Side-chain swaps in an antibody Fv directed at ribonuclease VapC

The target is the bacterial ribonuclease VapC: MILVDSCGWIEFLADGNKAGEYAKFFLKTENIVTPTIVIYEVFKKVLRERGEEAAITVAAQMNNTRVIELNESISLLAADLSIKHNLPMADAIVYATAKSLKCRVVTSDKHFRDLSDVIFV

The starting binder is an antibody Fv: VH: QITLKESGPTLVKPTQTLTLTCTVSGFKLSLAYIHWIRQPPGKALEWLGVIFPNGEAQYNAAFMSRLTITKDNSKNQVVLTMNNMDPVDTATYYCARETLDIVALDYWGQGTLVTVSS VL: DIQMTQSPSSLSASVGDRVTITCKASQDILNALAWYQQKPGKAPKLLIYDASKRFTGVPDRFSGSGYGTDFTFTISSLQPEDIATYFCQQAFWFPYTFGQGTKLEIK

This is the structural model for those sequences.
Amino acid sequence: MILVDSCGWIEFLADGNKAGEYAKFFLKTENIVTPTIVIYEVFKKVLRERGEEAAITVAAQMNNTRVIELNESISLLAADLSIKHNLPMADAIVYATAKSLKCRVVTSDKHFRDLSDVIFV
Amino acid sequence: QITLKESGPTLVKPTQTLTLTCTVSGFKLSLAYIHWIRQPPGKALEWLGVIFPNGEAQYNAAFMSRLTITKDNSKNQVVLTMNNMDPVDTATYYCARETLDIVALDYWGQGTLVTVSS
Amino acid sequence: DIQMTQSPSSLSASVGDRVTITCKASQDILNALAWYQQKPGKAPKLLIYDASKRFTGVPDRFSGSGYGTDFTFTISSLQPEDIATYFCQQAFWFPYTFGQGTKLEIK
Repeated sequence: MILVDSCGWIEFLADGNKAGEYAKFFLKTENIVTPTIVIYEVFKKVLRERGEEAAITVAAQMNNTRVIELNESISLLAADLSIKHNLPMADAIVYATAKSLKCRVVTSDKHFRDLSDVIFV
Repeated sequence: QITLKESGPTLVKPTQTLTLTCTVSGFKLSLAYIHWIRQPPGKALEWLGVIFPNGEAQYNAAFMSRLTITKDNSKNQVVLTMNNMDPVDTATYYCARETLDIVALDYWGQGTLVTVSS
Repeated sequence: DIQMTQSPSSLSASVGDRVTITCKASQDILNALAWYQQKPGKAPKLLIYDASKRFTGVPDRFSGSGYGTDFTFTISSLQPEDIATYFCQQAFWFPYTFGQGTKLEIK
């Protein structure tokens, strides 16, 4: 299983410059883990740029993955990882979600570049 | 200094339950994964299971019906329980750590040989 | 389960020689591969993780490379203390699985 970060969803869905590099990670959506904070970030961006109908469609696509809610256990791991790696809150929650399921984060976010369990695109 | 040490019986009779304790020092169990691995004499290493930072466990399907892994963060202890032991389960049993930062088994206990015989 | 096929099963070399051990995964494991050294009667010690990163305190003569299914472990200049069995291990997916080992001896 893999966790596609919000930037990866946006690149793939918008056919951006890195869409081709992300495409292989979307071949089987049942293998994708999606933290609810990633749904928030993607929905917010699509809502702002393309409007509500597009945002609802994208959220439905993301719901066809393994959606993971933030819980106390993930929150505690995220706090530790945030302090240790100087990660912004959202990145720390993403990373902690991956650690709680022992899966890998697929991302272009430079905060993750040198971290373990990361596929940097 | 990071240490792990396995303790428990070294001789077990067939059908009995094995209980091994891994006592750790130098790190917090709430921030690490602890794995159990065994090595039958002259054979390859065999992964048994893991306990997560949050206390949930996952097991190798080949052993899942017989294994329980638990921990007590306040005692720095991880406990392996394996039911219905058989002579083929004779092996050296190790506990090993995986951190949140390194995806590997970075520190191992010295191991304990468990012999299963009548 | 992901099978790890290691070769050779045994190997004899002289001090100062370059030693190469290979490991093949039955499926793509990206860079999720570790190498361990195990001396007789001792627990394994981690040498390499993420296919190519040396663990703390591991001498520079030990290195690893590879991605996907084919991985290589190298000792650039064999030392007498390097007599051991070496194992690869995939850390991509549970159950974690190990190669059968390569027994390294010095001529």

The site centres on a target helix that ends in K99, S100 and L101, followed by K102 in a loop and R104 in a strand. Helical residues L77 and K84 and loop residue S116 lie nearby. In the starting complex, the VH loops cover the helix end and its surroundings, while the third VL loop reaches K102 and R104. Binder residues always carry VH or VL here, and unprefixed residues belong to the target. Numbering runs sequentially along each chain and follows no antibody scheme. All structures are computed, so every effect on binding is a prediction rather than a measurement.

The first design carries VH F52V, in CDR-H2, where the phenylalanine rests against S100, L101 and K102. The swap is expected to enhance affinity greatly, and the design becomes the running best. Valine only grazes those residues, but contacts shift elsewhere: VH L100 trades packing on L81 for packing on K99, and VL W93 meets I2. Removing the rigid ring probably lets the Fv settle differently against the helix end.

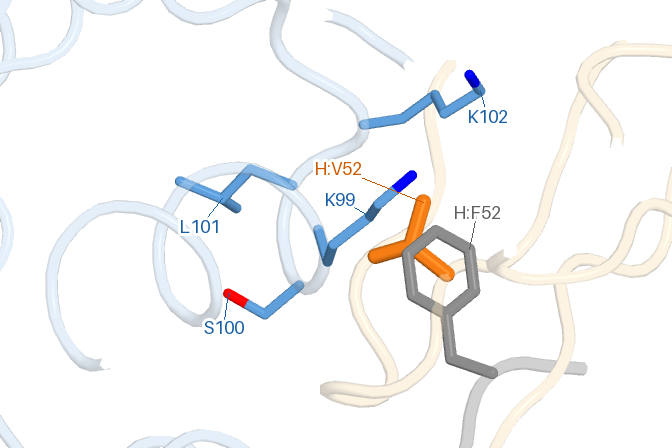
VH F52V beside target K99, S100, L101 and K102, with the old side chain in gray, the new one in orange and target residues in blue. In every panel, a dashed line is a polar contact in that particular model; some don't hold up in repeat predictions, and the text doesn't count them.

Building on this, VH Y33W replaces a CDR-H1 tyrosine that hydrogen-bonds to the backbone of K99 and lies against K102. It is predicted to be very harmful, and the tyrosine stays. The complex has no reliable modelled arrangement, so new contacts cannot be assigned. Tryptophan lacks the hydroxyl, and its larger ring may not fit so close to the target backbone.

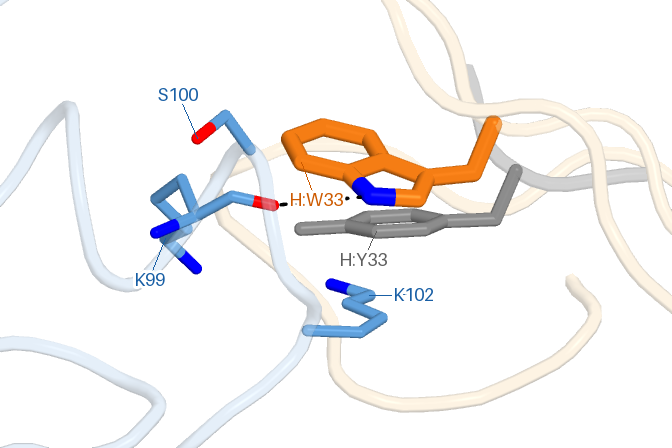
VH Y33W with target K99, S100 and K102.

In CDR-H3, VH T99S alters a threonine that has no consistent contact with the target. The swap is predicted to be harmless, but it brings no gain and is not kept. Serine makes no lasting contact either, and the loop appears indifferent to the missing methyl group.

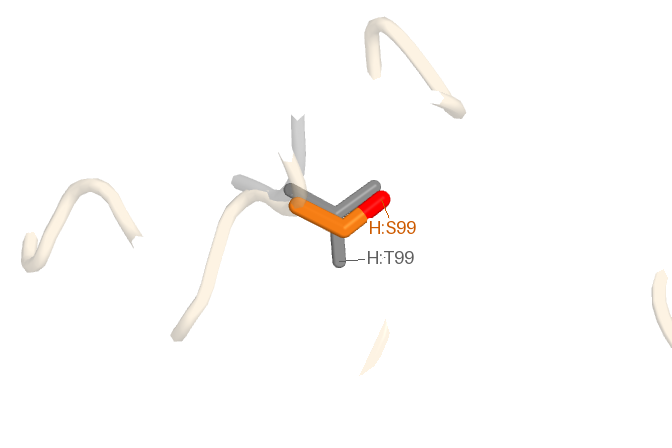
VH T99S, with no target residue near enough to draw.

The next design makes the swap VL F92R in CDR-L3. The phenylalanine packs against R104 and I119, while its backbone hydrogen-bonds to R104. The change is expected to reduce affinity sharply and is discarded. No trustworthy pose emerges. A plausible reason is that arginine removes an aromatic packing surface and brings a positive charge up to the target's own arginine.

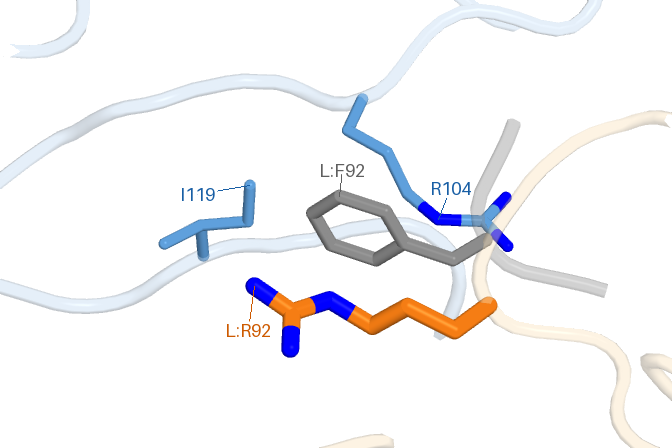
VL F92R with target R104 and I119.

VH E98R reverses the charge of a CDR-H3 glutamate that forms a salt bridge with K102. This is predicted to be severely harmful, so the running best stands. The placement of the Fv becomes uncertain, and its apparent new neighbours deserve little weight. The swap probably turns attraction to the lysine into repulsion.

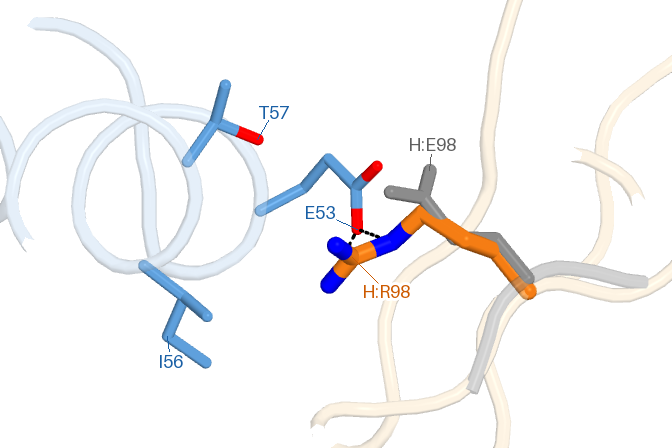
VH E98R, with the old binder laid onto the new pose and target E53, I56 and T57 drawn.

Further along CDR-H3, VH L100Y replaces a leucine that packs against K99 and uses its backbone to hydrogen-bond to K99 and S116. The swap is expected to reduce affinity, and leucine is retained. Tyrosine keeps the K99 contacts and reaches L77, but the S116 bond disappears and VL L30 leaves I119. The long aromatic side chain may nudge the Fv out of its preferred seat, at a cost that the added contact does not repay.

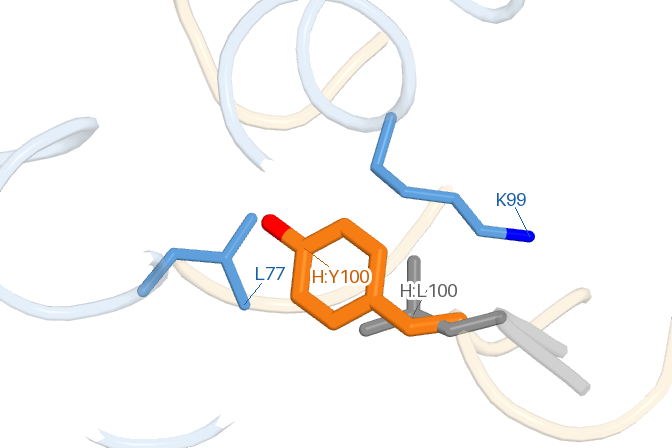
VH L100Y with target L77 and K99.

VL W93F shrinks a CDR-L3 tryptophan that covers M1 and I2 at the target's N terminus. Predicted affinity is about the same, and the running best is unchanged. Phenylalanine still touches I2 but no longer M1, which suggests that the methionine contact is worth little.

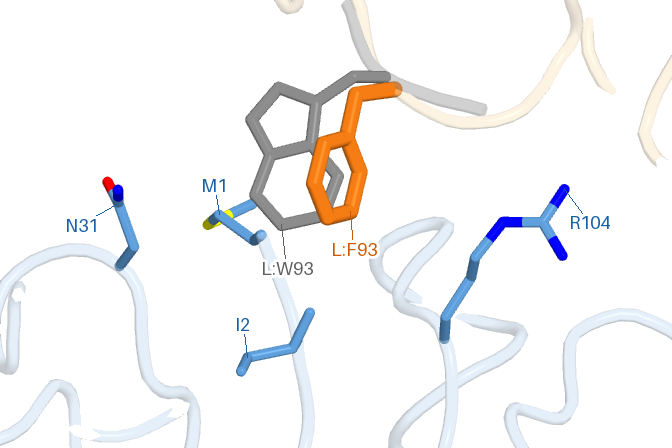
VL W93F with target M1, I2, N31 and R104.

Back in CDR-H2, VH P53I replaces a proline that, in the running best, only brushes K99 and S100. The swap is predicted to be very helpful, and it joins VH F52V in a new running best. Isoleucine packs against S100 and forms a backbone-to-backbone hydrogen bond with it. Around it, VH V52 now packs against L101 and K102, and VH Y33 against K99. Unlike proline, isoleucine has an amide hydrogen and no ring constraining its backbone, so the loop may be better able to close on the helix end. This design cannot separate that effect from the side chain's packing.

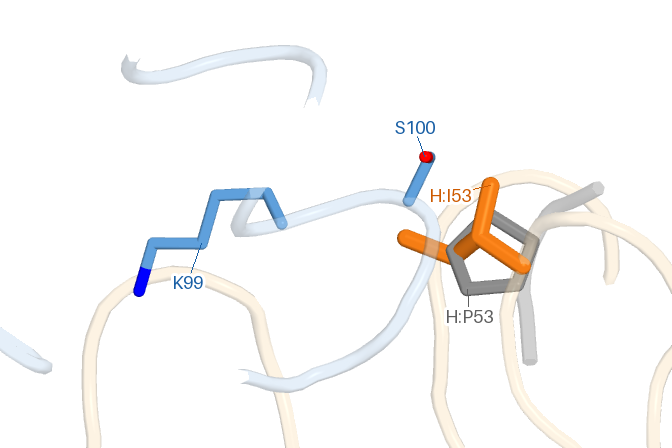
VH P53I with target K99 and S100.

VH T99S is then tried on this new background, where the threonine still lacks a stable target contact. Again it is predicted to be harmless and is not adopted. Serine also stays clear of the target, consistent with a side chain that contributes little directly.

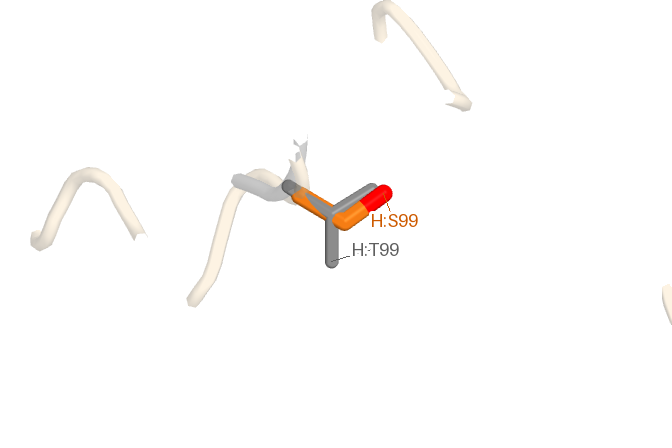
VH T99S on the new background, with no target residue within drawing range.

VH N54S shortens a CDR-H2 asparagine that lies against S100 and L101 and shares a backbone-to-backbone hydrogen bond with S100. Little change in affinity is expected, and asparagine stays. Serine preserves that bond and exchanges the packing for a further hydrogen bond to the S100 backbone. The gain and loss may roughly cancel.

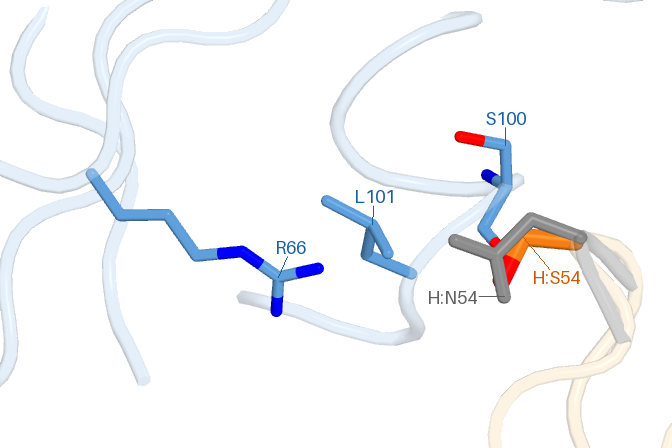
VH N54S with target R66, S100 and L101.

The following design introduces VH V103K, at a CDR-H3 valine in marginal contact with K102, R104, S116 and D117. It is predicted to be strongly harmful and is dropped. Lysine packs against S116 and D117 and forms a salt bridge with D117, but it also approaches the positive charges of K99 and K102. Elsewhere, VL Y96 gains a hydrogen bond to K102, while VH N54 loses its packing on S100 and VH Q58 its bond to the L101 backbone. Repulsion and the disturbance of CDR-H2 probably outweigh the new salt bridge.

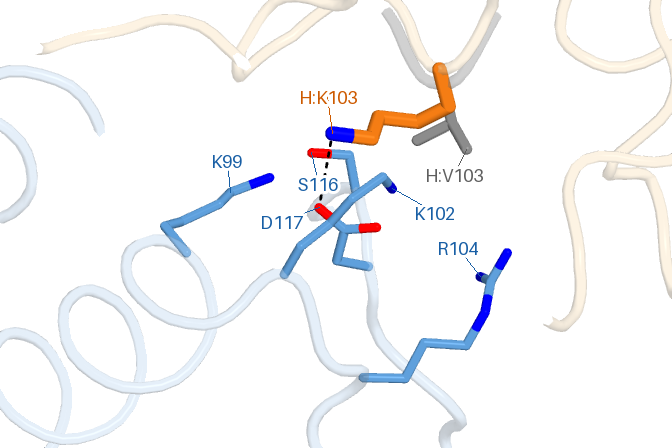
VH V103K among target K99, K102, R104, S116 and D117.

VH D101W replaces the CDR-H3 aspartate that forms a salt bridge with K84. The swap is predicted to be harmful, and the running best keeps its aspartate. Tryptophan spreads over L81, K84 and H85, while VH N54 no longer packs against S100 and L101. The added surface seems a poor exchange for the charge pair and the CDR-H2 packing.

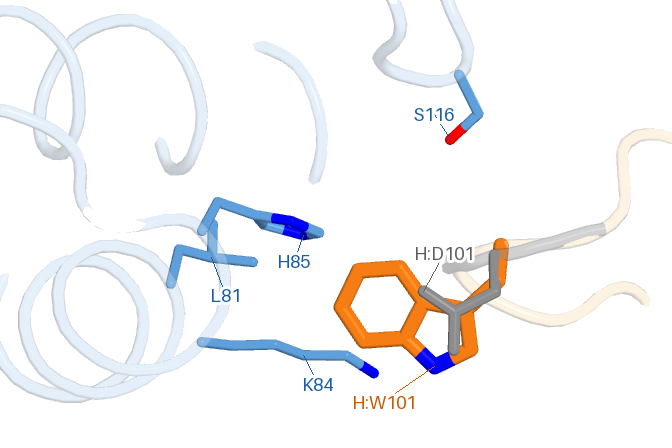
VH D101W with target L81, K84, H85 and S116.

VH L100I revisits the leucine that rests on K99 and bonds through its backbone to K99 and S116. This swap is predicted to be harmless, though it is not carried forward. Isoleucine holds the K99 contacts but loses the S116 bond, and packing lapses between VH N54 and L101 and between VL W93 and M1. Since the S116 bond can go without evident cost, the earlier penalty for tyrosine more likely reflects its size or shape.

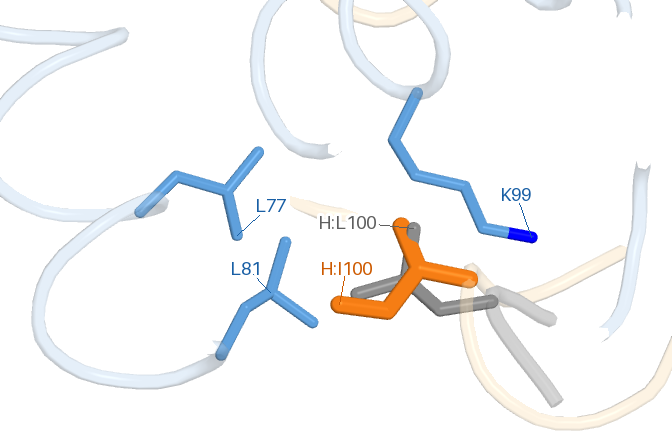
VH L100I with target L77, L81 and K99.

VH V52L enlarges the valine that now sits against L101 and K102. Affinity is expected to stay about level, so valine remains. Leucine packs against L101 alone, and the hydrogen bonds from VH I53 to S100 and from VH Q58 to L101 are lost. The contacts do not explain why these losses cost so little. The position seems to accept either aliphatic residue, although phenylalanine was compared only beside the original proline.

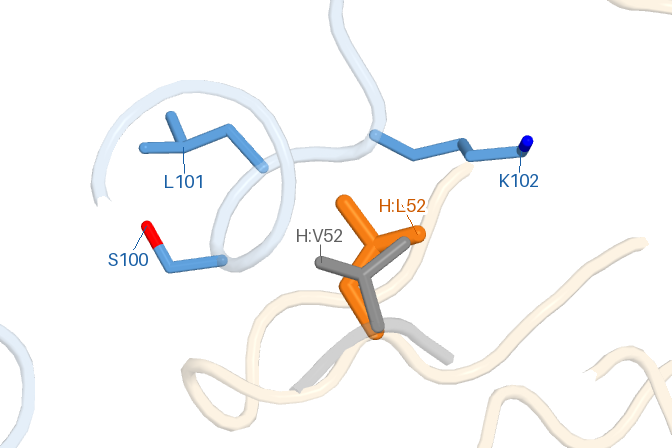
VH V52L with target S100, L101 and K102.

With VL W93V, the tryptophan over M1 and I2 gives way to a small branched side chain. The swap is predicted to be harmless and leaves the running best in place. Valine has no persistent target contact, so packing on the N terminus appears dispensable.

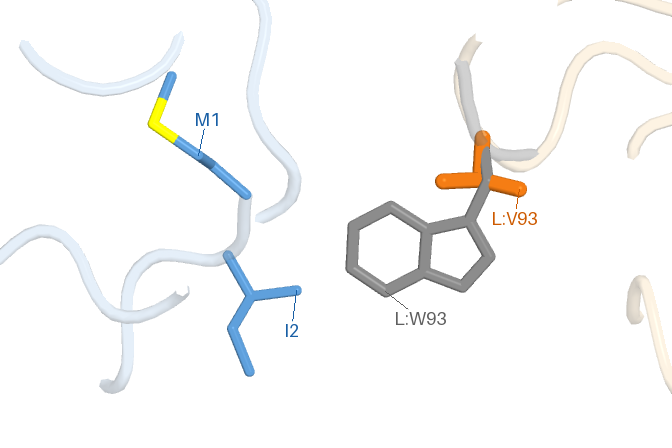
VL W93V with target M1 and I2.

VH Q58F replaces a CDR-H2 glutamine that hydrogen-bonds to the backbone of L101. The predicted effect is neutral, and the swap is not kept. Phenylalanine cannot make that bond and leans on M1 instead. Either the new contact compensates, or neither interaction matters much.

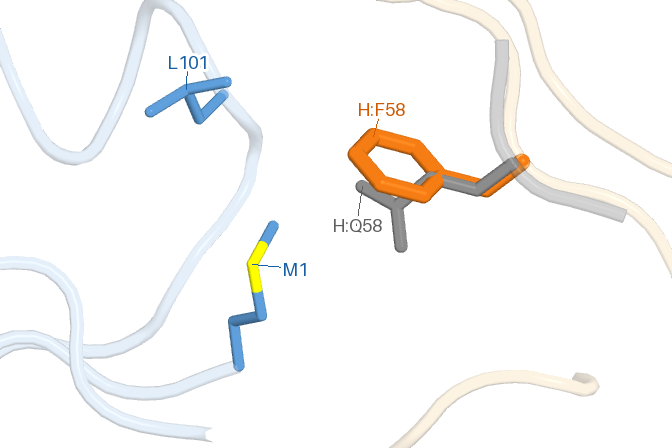
VH Q58F with target M1 and L101.

VH Q58I exchanges the same glutamine, with its bond to L101, for an aliphatic residue. It too is predicted to be harmless, and glutamine stays. Isoleucine merely skims L101 and offers no substitute contact, which favors the reading that the hydrogen bond contributes little.

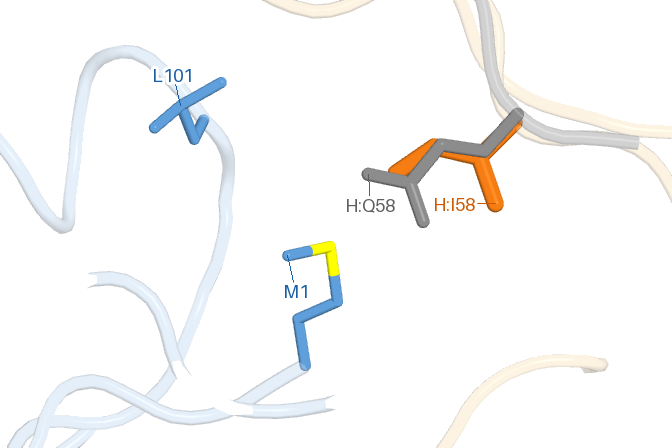
VH Q58I with target M1 and L101.

The best design overall is VH F52V/P53I, which is expected to have much higher affinity than the starting Fv and has a confidently modelled interface. Its sequence is: VH: QITLKESGPTLVKPTQTLTLTCTVSGFKLSLAYIHWIRQPPGKALEWLGVIVINGEAQYNAAFMSRLTITKDNSKNQVVLTMNNMDPVDTATYYCARETLDIVALDYWGQGTLVTVSS VL: DIQMTQSPSSLSASVGDRVTITCKASQDILNALAWYQQKPGKAPKLLIYDASKRFTGVPDRFSGSGYGTDFTFTISSLQPEDIATYFCQQAFWFPYTFGQGTKLEIK

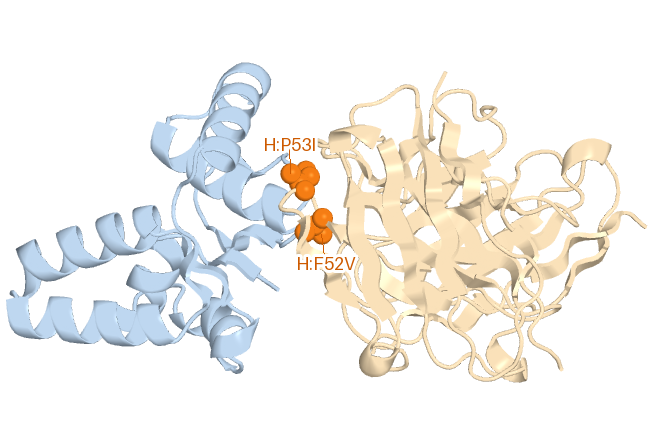
The whole final complex, with the target in pale blue, the binder in pale orange and the side chains of VH F52V/P53I as orange spheres.

Taken together, the predictions favor a binder that fits closely around the target's K99 to K102 segment and hydrogen-bonds to its backbone. In CDR-H2, this means a modest aliphatic side chain at VH position 52, either valine or leucine, and isoleucine in place of proline at VH position 53. Around that loop, they favor tyrosine at VH position 33, leucine or isoleucine at VH position 100 against K99, and phenylalanine at VL position 92 against R104 and I119. The site is rich in positive charge, and the acidic VH E98 and VH D101 suit it by pairing with K102 and K84, respectively.

VH positions 54, 58 and 99 and VL position 93 tolerate the swaps tried, without predicted benefit. The changes to avoid are positive charges at VH positions 98 and 103 or VL position 92, tryptophan at VH positions 33 and 101, and tyrosine at VH position 100. On this surface, the predictions reward backbone fit and complementary charge more than added bulk.